# Designing an antibody against COX assembly mitochondrial protein

Target, COX assembly mitochondrial protein from Cricetidae: MALDPAEQHLRHVEKDVLIPKIMREKARERCAEQVEDFTRCCKDSGILMVVKCRKENSALKDCLTAYYNDPAFYEECKLEYLKEREEFRKTGVPTKKRLQKLPTSM

Starting antibody Fv: VH: EVQLQQSGGELAKPGASVKMSCKSSGYNFAAYDIHWAKQAAGAGLEWIGYIFPDIDYTAYNAAFKGKATLAADKSSSTAYMAAAALTSEDSAVYYCARENDGELLYWGQGTTLTVSS VL: DVLMTQAPLTLPVSLGDQASISCRSSQALEDSDGTTLLEWYLQKPGQSPALLIYKASNRFSGVPDRFSGSGSGTDFTLKISRVEAEDLGVYYCFQTYSKQPTFGGGTKLEIK

Structure prediction before any mutation:
Amino acid sequence: MALDPAEQHLRHVEKDVLIPKIMREKARERCAEQVEDFTRCCKDSGILMVVKCRKENSALKDCLTAYYNDPAFYEECKLEYLKEREEFRKTGVPTKKRLQKLPTSM
Amino acid sequence: EVQLQQSGGELAKPGASVKMSCKSSGYNFAAYDIHWAKQAAGAGLEWIGYIFPDIDYTAYNAAFKGKATLAADKSSSTAYMAAAALTSEDSAVYYCARENDGELLYWGQGTTLTVSS
Amino acid sequence: DVLMTQAPLTLPVSLGDQASISCRSSQALEDSDGTTLLEWYLQKPGQSPALLIYKASNRFSGVPDRFSGSGSGTDFTLKISRVEAEDLGVYYCFQTYSKQPTFGGGTKLEIK
């Protein structure tokens, strides 16, 4: 396991697309309560959700933004990406496919 | 053992289109970027763009937007470059190259395109 | 766009001479971690380009130590301490700092 940041070059597609995608997925998981609260409010309010769900929307937005601006969260996502990249380059099998074979927690 | 084999030379008329290929072997094709470059006779190298086959992500030199289209077929480990509305200025040798973390380490042999009036 | 300017366009030499090739960029090429994203390629007659130098000064594996790269910011130099016949061809600098990588215009190294 050689995850030395000084040895790990990131391509432009990795910085701009791949790591941000992981960050959005992981942030949504970390903010699952706020996602559920907003989703429930939207279901209950229908087209009035723009007005009725402002509090829930703000809470979700604040939670996600806190993670997006956190350098430690960025480094966590970057290291996860680099581990997935190494495995993908070796096997040709996306890491998500292998993790789906081995359920973690539900 | 990494090899990029480009398709044979092309002769085209002005206004036509062409599609050339770059077949990869010896590595996981989907996991690395493929770059393309143009070299007209008596001229230097000009970067066209790249494709990341895993997600079909493309980026282009602004000068080649609308001229060049990059594609990849993961099932055949082959990258493609198409060029449309050909003129004599499109006559060149076209190279593909696989990026290795910032460096263009592996190059195809080049495909010569000649556009004749 | 990052413009890359090489000099000279043509460099005639005798075998055994030192050669020096200049590359200038329109903006600095250091990434946020201080890495200089400049490379040198050699295209020998009838061949595809091949990597010589990466990160401004690191020789790629198998490149003879008579090749040396230097520079930072916007000014870069490739030196060949004693030119040999197999060194003839066209040298290109290449930046990967920007989202649109660019080649320099090339420098043809040829025998007088």
């Amino acid at each position: 396991m050689a995850l030395d940041p000084a040895e790990q070059h990131l391509r432009h597609v990795e910085k701009d697309v791949l790591i941000p995608k992981i960050m959005r997925e992981k942030a949504r998981e970390r903010c699952a309560e706020q996602v559920e609260d907003f989703t429930r409010c939207c279901k209950d309010s229908g087209i009035l959700m723009v007005v009725k769900c402002r509090k829930e929307n703000s809470a979700l937005k604040d939670c996600l933004t806190a993670y997006y601006n956190d350098p430690a969260f960025y480094e966590e996502c970057k290291l996860e990406y680099l581990k997935e990249r190494e495995e993908f380059r070796k096997t040709g099998v996306p890491t998500k496919k292998r993790l789906q074979k081995l359920p973690t927690s539900m | 053992e990494v090899q990029l084999q480009q398709s044979g030379g092309e002769l085209a008329k002005p206004g036509a289109s062409v599609k050339m290929s770059c077949k990869s072997s010896g590595y996981n094709f989907a996991a690395y970027d493929i770059h393309w470059a143009k070299q007209a006779a008596g001229a230097g190298l000009e970067w066209i763009g790249y494709i990341f086959p895993d997600i079909d992500y493309t980026a282009y030199n602004a000068a080649f937007k609308g001229k060049a289209t990059l594609a990849a077929d993961k099932s055949s480990s082959t990258a493609y470059m198409a060029a449309a509305a050909l003129t004599s200025e499109d006559s060149a040798v076209y190279y593909c190259a696989r990026e290795n973390d910032g460096e263009l380490l592996y190059w195809g042999q080049g495909t010569t395109l000649t556009v004749s009036s | 766009d990052v413009l890359m300017t090489q000099a000279p366009l043509t460099l005639p030499v005798s075998l055994g001479d030192q050669a020096s090739i200049s590359c200038r960029s329109s903006q600095a090429l250091e990434d946020s971690d201080g890495t200089t994203l400049l490379e040198w390629y050699l295209q020998k007659p009838g061949q595809s380009p091949a990597l010589l130098i990466y990160k401004a000064s690191n020789r790629f594996s198998g490149v003879p130590d008579r090749f040396s790269g230097s520079g930072s910011g916007t000014d870069f130099t490739l030196k060949i301490s004693r030119v040999e016949a197999e060194d003839l061809g066209v040298y290109y600098c290449f930046q990967t700092y920007s989202k649109q990588p660019t080649f320099g215009g090339g420098t043809k190294l040829e025998i007088k």

The antibody meets the target's H9–L18 stretch and, farther along, R85, F88 and R89. Residues marked heavy-chain or light-chain are the antibody's, numbered sequentially along each chain; all others are the target's.

Structures and binding changes alike come from a computational model, and none is measured. Each candidate is compared with the parent, the best design so far.

## Around R11, H12 and F88

Heavy-chain D33 forms a salt bridge with R11, and heavy-chain Y50 grazes H12 and V13. Is the D33P and Y50P candidate predicted to strengthen or weaken binding?

Prediction: It weakens binding greatly, and no reliable complex emerges. Proline cannot form the salt bridge, and either proline may distort the backbone.

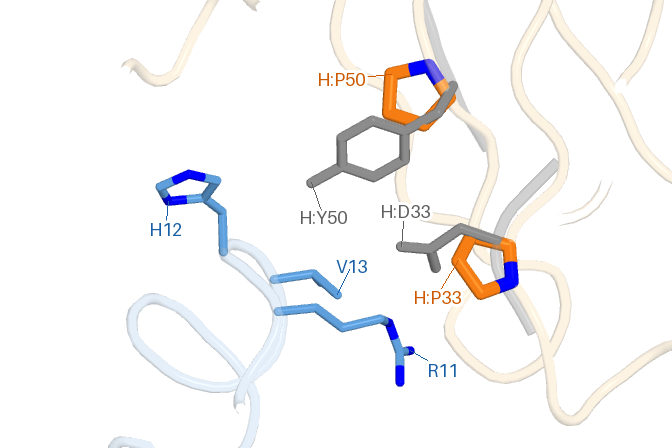
Heavy-chain D33P and Y50P overlaid on the parent's pose near R11, H12 and V13, with old side chains gray, new ones orange and the target blue. The close-ups each come from a single predicted structure, whose polar contacts are dashed; some don't hold up in repeat predictions, and the text doesn't count them.

Light-chain D31 pairs with K15, and the light-chain Y97 backbone hydrogen-bonds to H12. Do D31V and Y97D disrupt association?

Prediction: No, association is about the same. Valine makes no lasting contact, so the K15 pairing seems dispensable. Aspartate keeps the backbone bond, which needs no particular side chain.

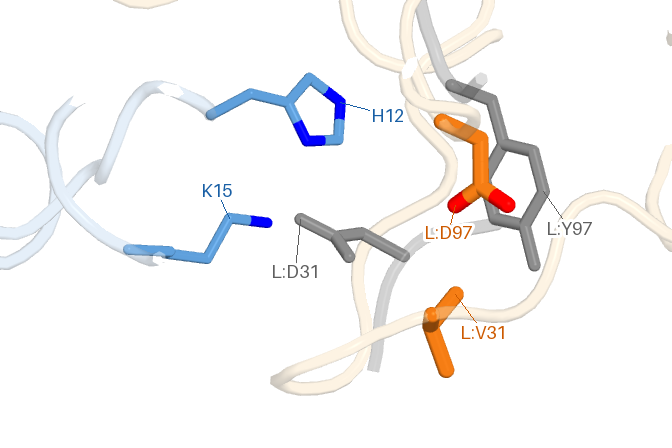
Light-chain D31V and Y97D beside H12 and K15.

Heavy-chain A31 rests against F88 and R89, and heavy-chain Y57 against V13 and V17. Do A31M and Y57R improve complementarity?

Prediction: No, binding worsens sharply, leaving no trustworthy pose. Methionine may crowd a snug spot, or arginine may suit the nonpolar valines poorly.

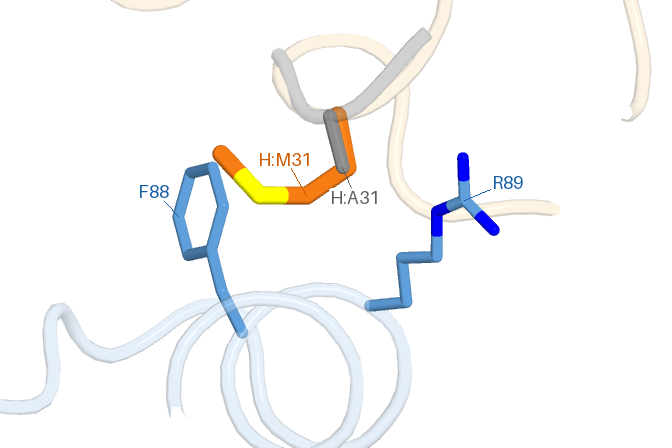
Heavy-chain A31M overlaid on the parent's pose near F88 and R89.

## The light-chain loops and their heavy-chain partners

Light-chain Y97 and S98 both hydrogen-bond to H12 through their backbones. Are Y97K and S98V predicted to strengthen or weaken binding?

Prediction: Neither; binding stays about the same. Lysine only brushes H12, but valine keeps its backbone bond, suggesting that these side chains matter little.

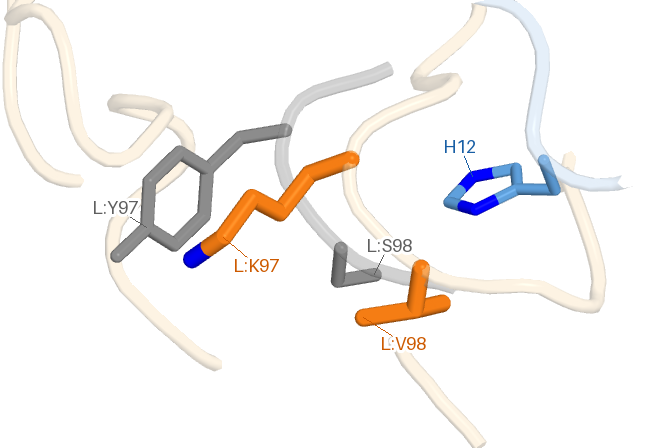
Light-chain Y97K and S98V beside H12.

Heavy-chain D33 pairs with R11, and light-chain D31 with K15. Do heavy-chain D33E and light-chain D31W disrupt association?

Prediction: No, association is essentially unaffected. The longer glutamate loses its salt bridge, but heavy-chain E99 forms one with R11, and tryptophan lies against H12 and K15. These gains may offset the losses.

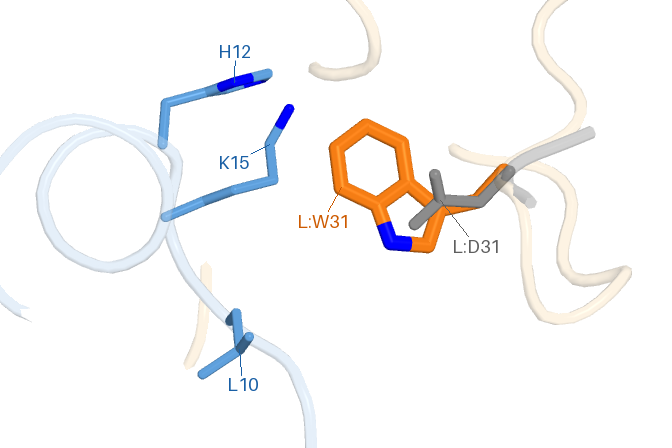
Light-chain D31W with L10, H12 and K15.

Heavy-chain A30 grazes F88, and light-chain K99 forms a salt bridge with D16. Do heavy-chain A30D and light-chain K99F improve complementarity?

Prediction: No, binding worsens. Aspartate meets F88 and phenylalanine meets H12, but the D16 pairing disappears. That loss is a plausible cause, as is an acid placed against a nonpolar ring.

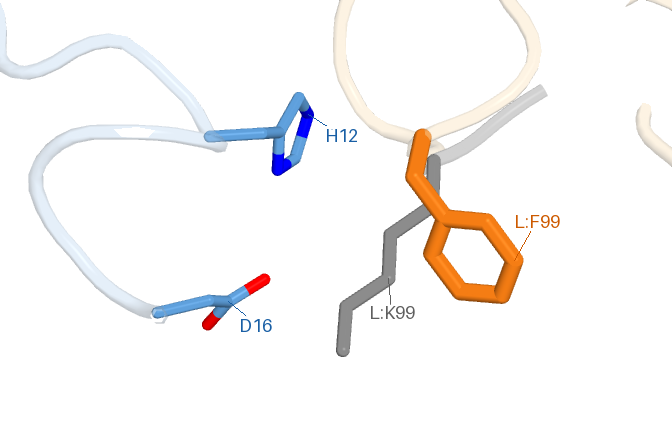
Light-chain K99F with H12 and D16.

## The loops spanning H12, V13 and R89

Heavy-chain F52 covers V13 and L18. Heavy-chain D101 contacts H9 and pairs with R85 and R89. Are F52Y and D101N predicted to strengthen or weaken binding?

Prediction: They strengthen it, and this candidate becomes the parent. Tyrosine keeps the ring's contacts. Asparagine gives up the salt bridges but touches E7 and hydrogen-bonds to R89 and the A6 backbone, while heavy-chain E99 gains a salt bridge with R11. A neutral amide may fit better between acidic E7 and basic R89.

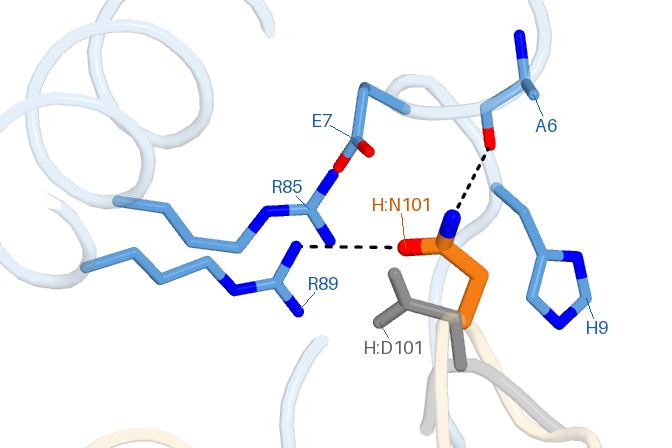
Heavy-chain D101N among A6, E7, H9, R85 and R89.

Heavy-chain Y52 covers V13 and L18, and the light-chain Y97 backbone bonds to H12. Do heavy-chain Y52F and light-chain Y97W disrupt association?

Prediction: No, association is about the same, and these contacts persist. The hydroxyl appears optional, pointing to heavy-chain D101N as the earlier gain's source, unless tryptophan masks a loss.

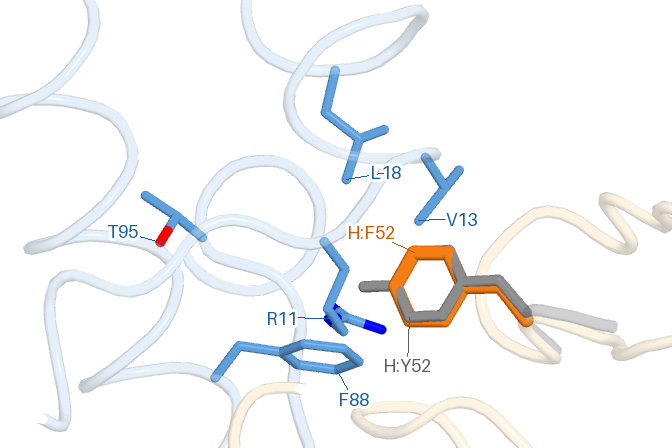
Heavy-chain Y52F with R11, V13, L18, F88 and T95.

Heavy-chain N28 hydrogen-bonds to the F88 backbone, and light-chain K99 pairs with D16. Do heavy-chain N28V and light-chain K99R improve complementarity?

Prediction: Yes, binding improves, and both edits enter the parent. Valine nestles against R89 and G92. Arginine keeps the D16 salt bridge, and its broad, donor-rich tip adds packing and a hydrogen bond at H12. R89 also gains bonds to heavy-chain E99 and the heavy-chain A31 backbone. Either edit could be responsible.

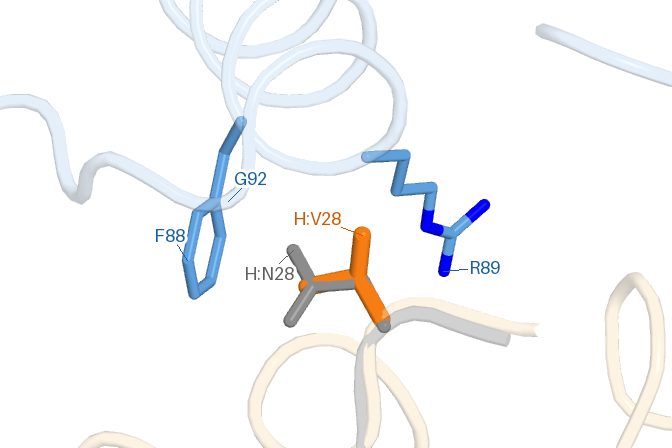
Heavy-chain N28V beside F88, R89 and G92.

In this parent, heavy-chain E99 pairs with R11 and R89, and the heavy-chain N101 backbone bonds to H9. Are E99D and N101L predicted to strengthen or weaken binding?

Prediction: Neither; binding changes little. The shorter aspartate hardly reaches the arginines, but leucine lies against H9 and heavy-chain N100 hydrogen-bonds to R89, perhaps compensating.

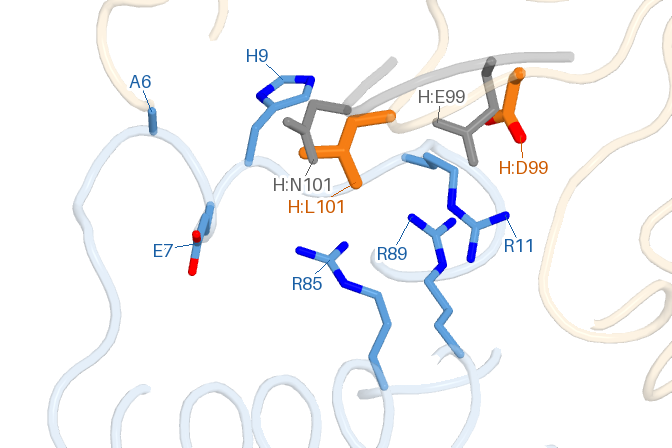
Heavy-chain E99D and N101L with A6, E7, H9, R11, R85 and R89.

## The V13 patch and the rim

Heavy-chain Y52 lies over V13 and L18, and the light-chain Y97 backbone bonds to H12. Do heavy-chain Y52M and light-chain Y97S disrupt association?

Prediction: Yes, association is severely disrupted. Serine keeps the backbone bond, but methionine holds V13 without L18. Heavy-chain Y50 loses V13 and heavy-chain Y57 loses V17. Since light-chain position 97 tolerates other replacements, the missing heavy-chain ring is the likelier cause.

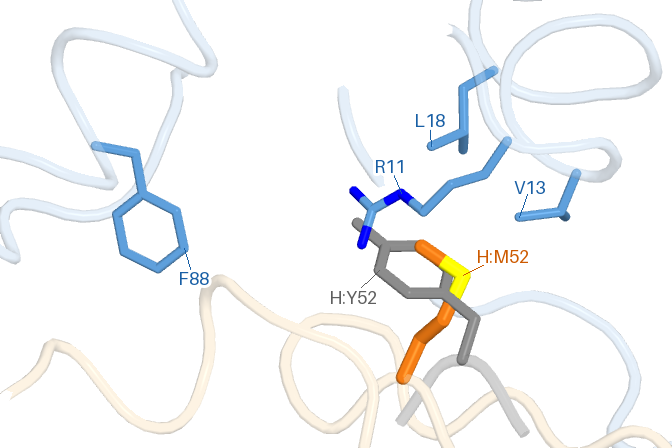
Heavy-chain Y52M with R11, V13, L18 and F88.

Heavy-chain Y57 covers V13 and V17, and heavy-chain E99 pairs with R11 and R89. Do Y57W and E99Q improve complementarity?

Prediction: No, binding worsens. Tryptophan retains the valine contacts, while neutral glutamine touches R11 without forming salt bridges. Light-chain R99 also loses its hydrogen bond to H12. Lost charge or added bulk could be responsible.

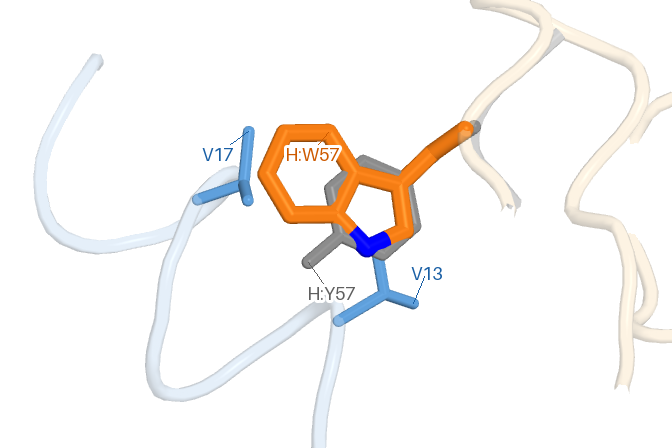
Heavy-chain Y57W against V13 and V17.

Heavy-chain E103 and light-chain F60 make no lasting target contact. Are heavy-chain E103G and light-chain F60A predicted to strengthen or weaken binding?

Prediction: Neither; binding stays about level. Both positions remain out of contact. Heavy-chain E99 loses its salt bridges while H9 gains partners, so those bridges seem replaceable.

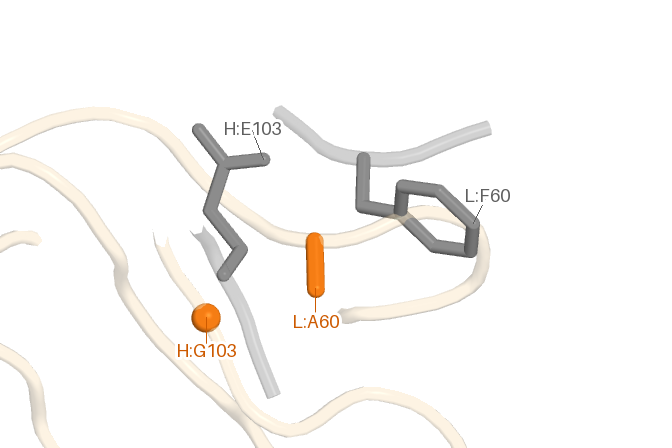
Heavy-chain E103G and light-chain F60A, with no target residue close enough to draw.

Heavy-chain Y32 leans on R89, and heavy-chain Y57 on V13 and V17. Do Y32W and Y57M disrupt association?

Prediction: Yes, association is disrupted. Both replacements keep their partners. Heavy-chain E99 loses its salt bridges, but the previous candidate tolerates that, so the contacts do not clearly explain the decline.

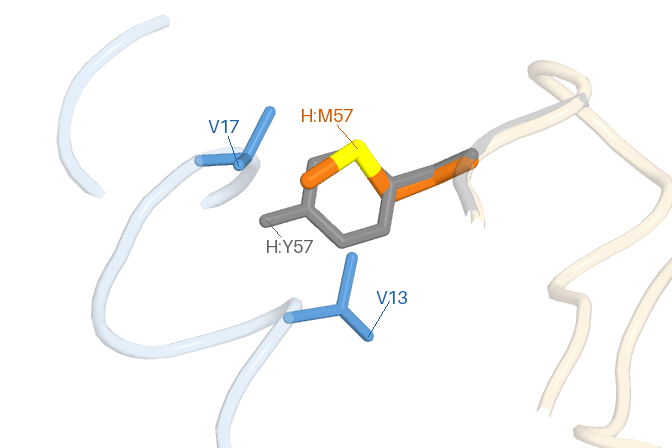
Heavy-chain Y57M against V13 and V17.

Heavy-chain A30 skims F88, and light-chain L37 skims H9. Do heavy-chain A30K and light-chain L37Y improve complementarity?

Prediction: No, binding is about unchanged. Lysine contacts F88 and hydrogen-bonds to the G92 backbone, and tyrosine meets H9. However, R89 loses bonds to heavy-chain A31 and E99, possibly cancelling the benefit.

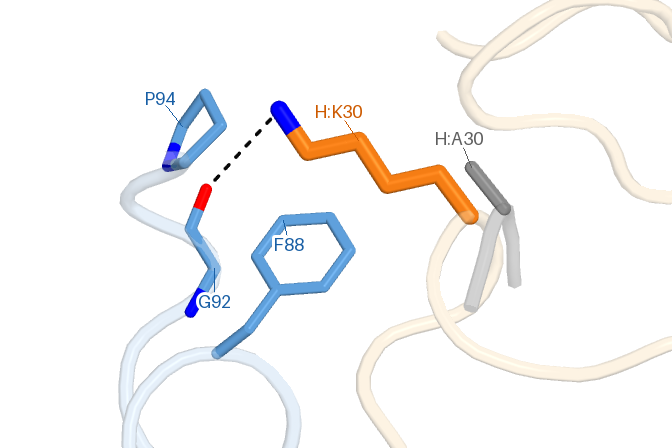
Heavy-chain A30K near F88, G92 and P94.

## The interface as a whole

The best design carries heavy-chain N28V, F52Y and D101N with light-chain K99R: VH: EVQLQQSGGELAKPGASVKMSCKSSGYVFAAYDIHWAKQAAGAGLEWIGYIYPDIDYTAYNAAFKGKATLAADKSSSTAYMAAAALTSEDSAVYYCARENNGELLYWGQGTTLTVSS VL: DVLMTQAPLTLPVSLGDQASISCRSSQALEDSDGTTLLEWYLQKPGQSPALLIYKASNRFSGVPDRFSGSGSGTDFTLKISRVEAEDLGVYYCFQTYSRQPTFGGGTKLEIK

It is predicted to bind far better than the start, with moderate confidence in the modelled interface.

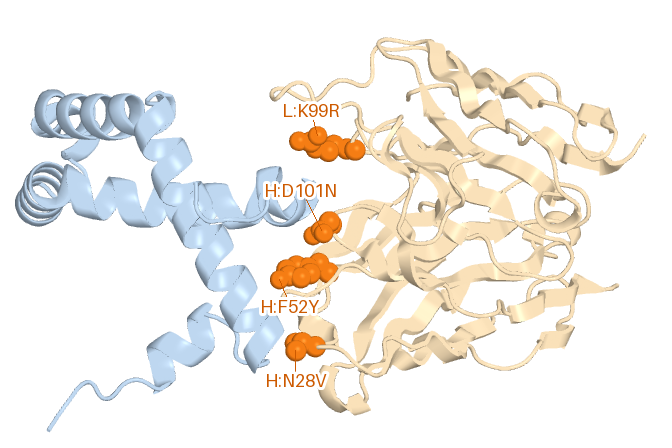
The final complex, target pale blue and antibody pale orange, with changed side chains as orange spheres.

Because the edits come in pairs, each position's preference is an inference. Over V13, V17 and L18, the predictions favor aromatic cover: tyrosine or phenylalanine at heavy-chain 52 and tyrosine at heavy-chain 57. At D16 and H12, they favor a positive residue at light-chain 99, with arginine reaching both. Light-chain 96–98 hold H12 through their backbones, and the side chains at 97 and 98 can vary.

Around F88 and R89, the predictions favor compact heavy-chain V28 and A31 alongside heavy-chain Y32. Acids at heavy-chain 33 and 99 suit the target's arginines, while heavy-chain 101 appears better neutral.

They argue against prolines at heavy-chain 33 and 50, losing the ring at heavy-chain 52, replacing heavy-chain Y57 and removing the charge at light-chain 99.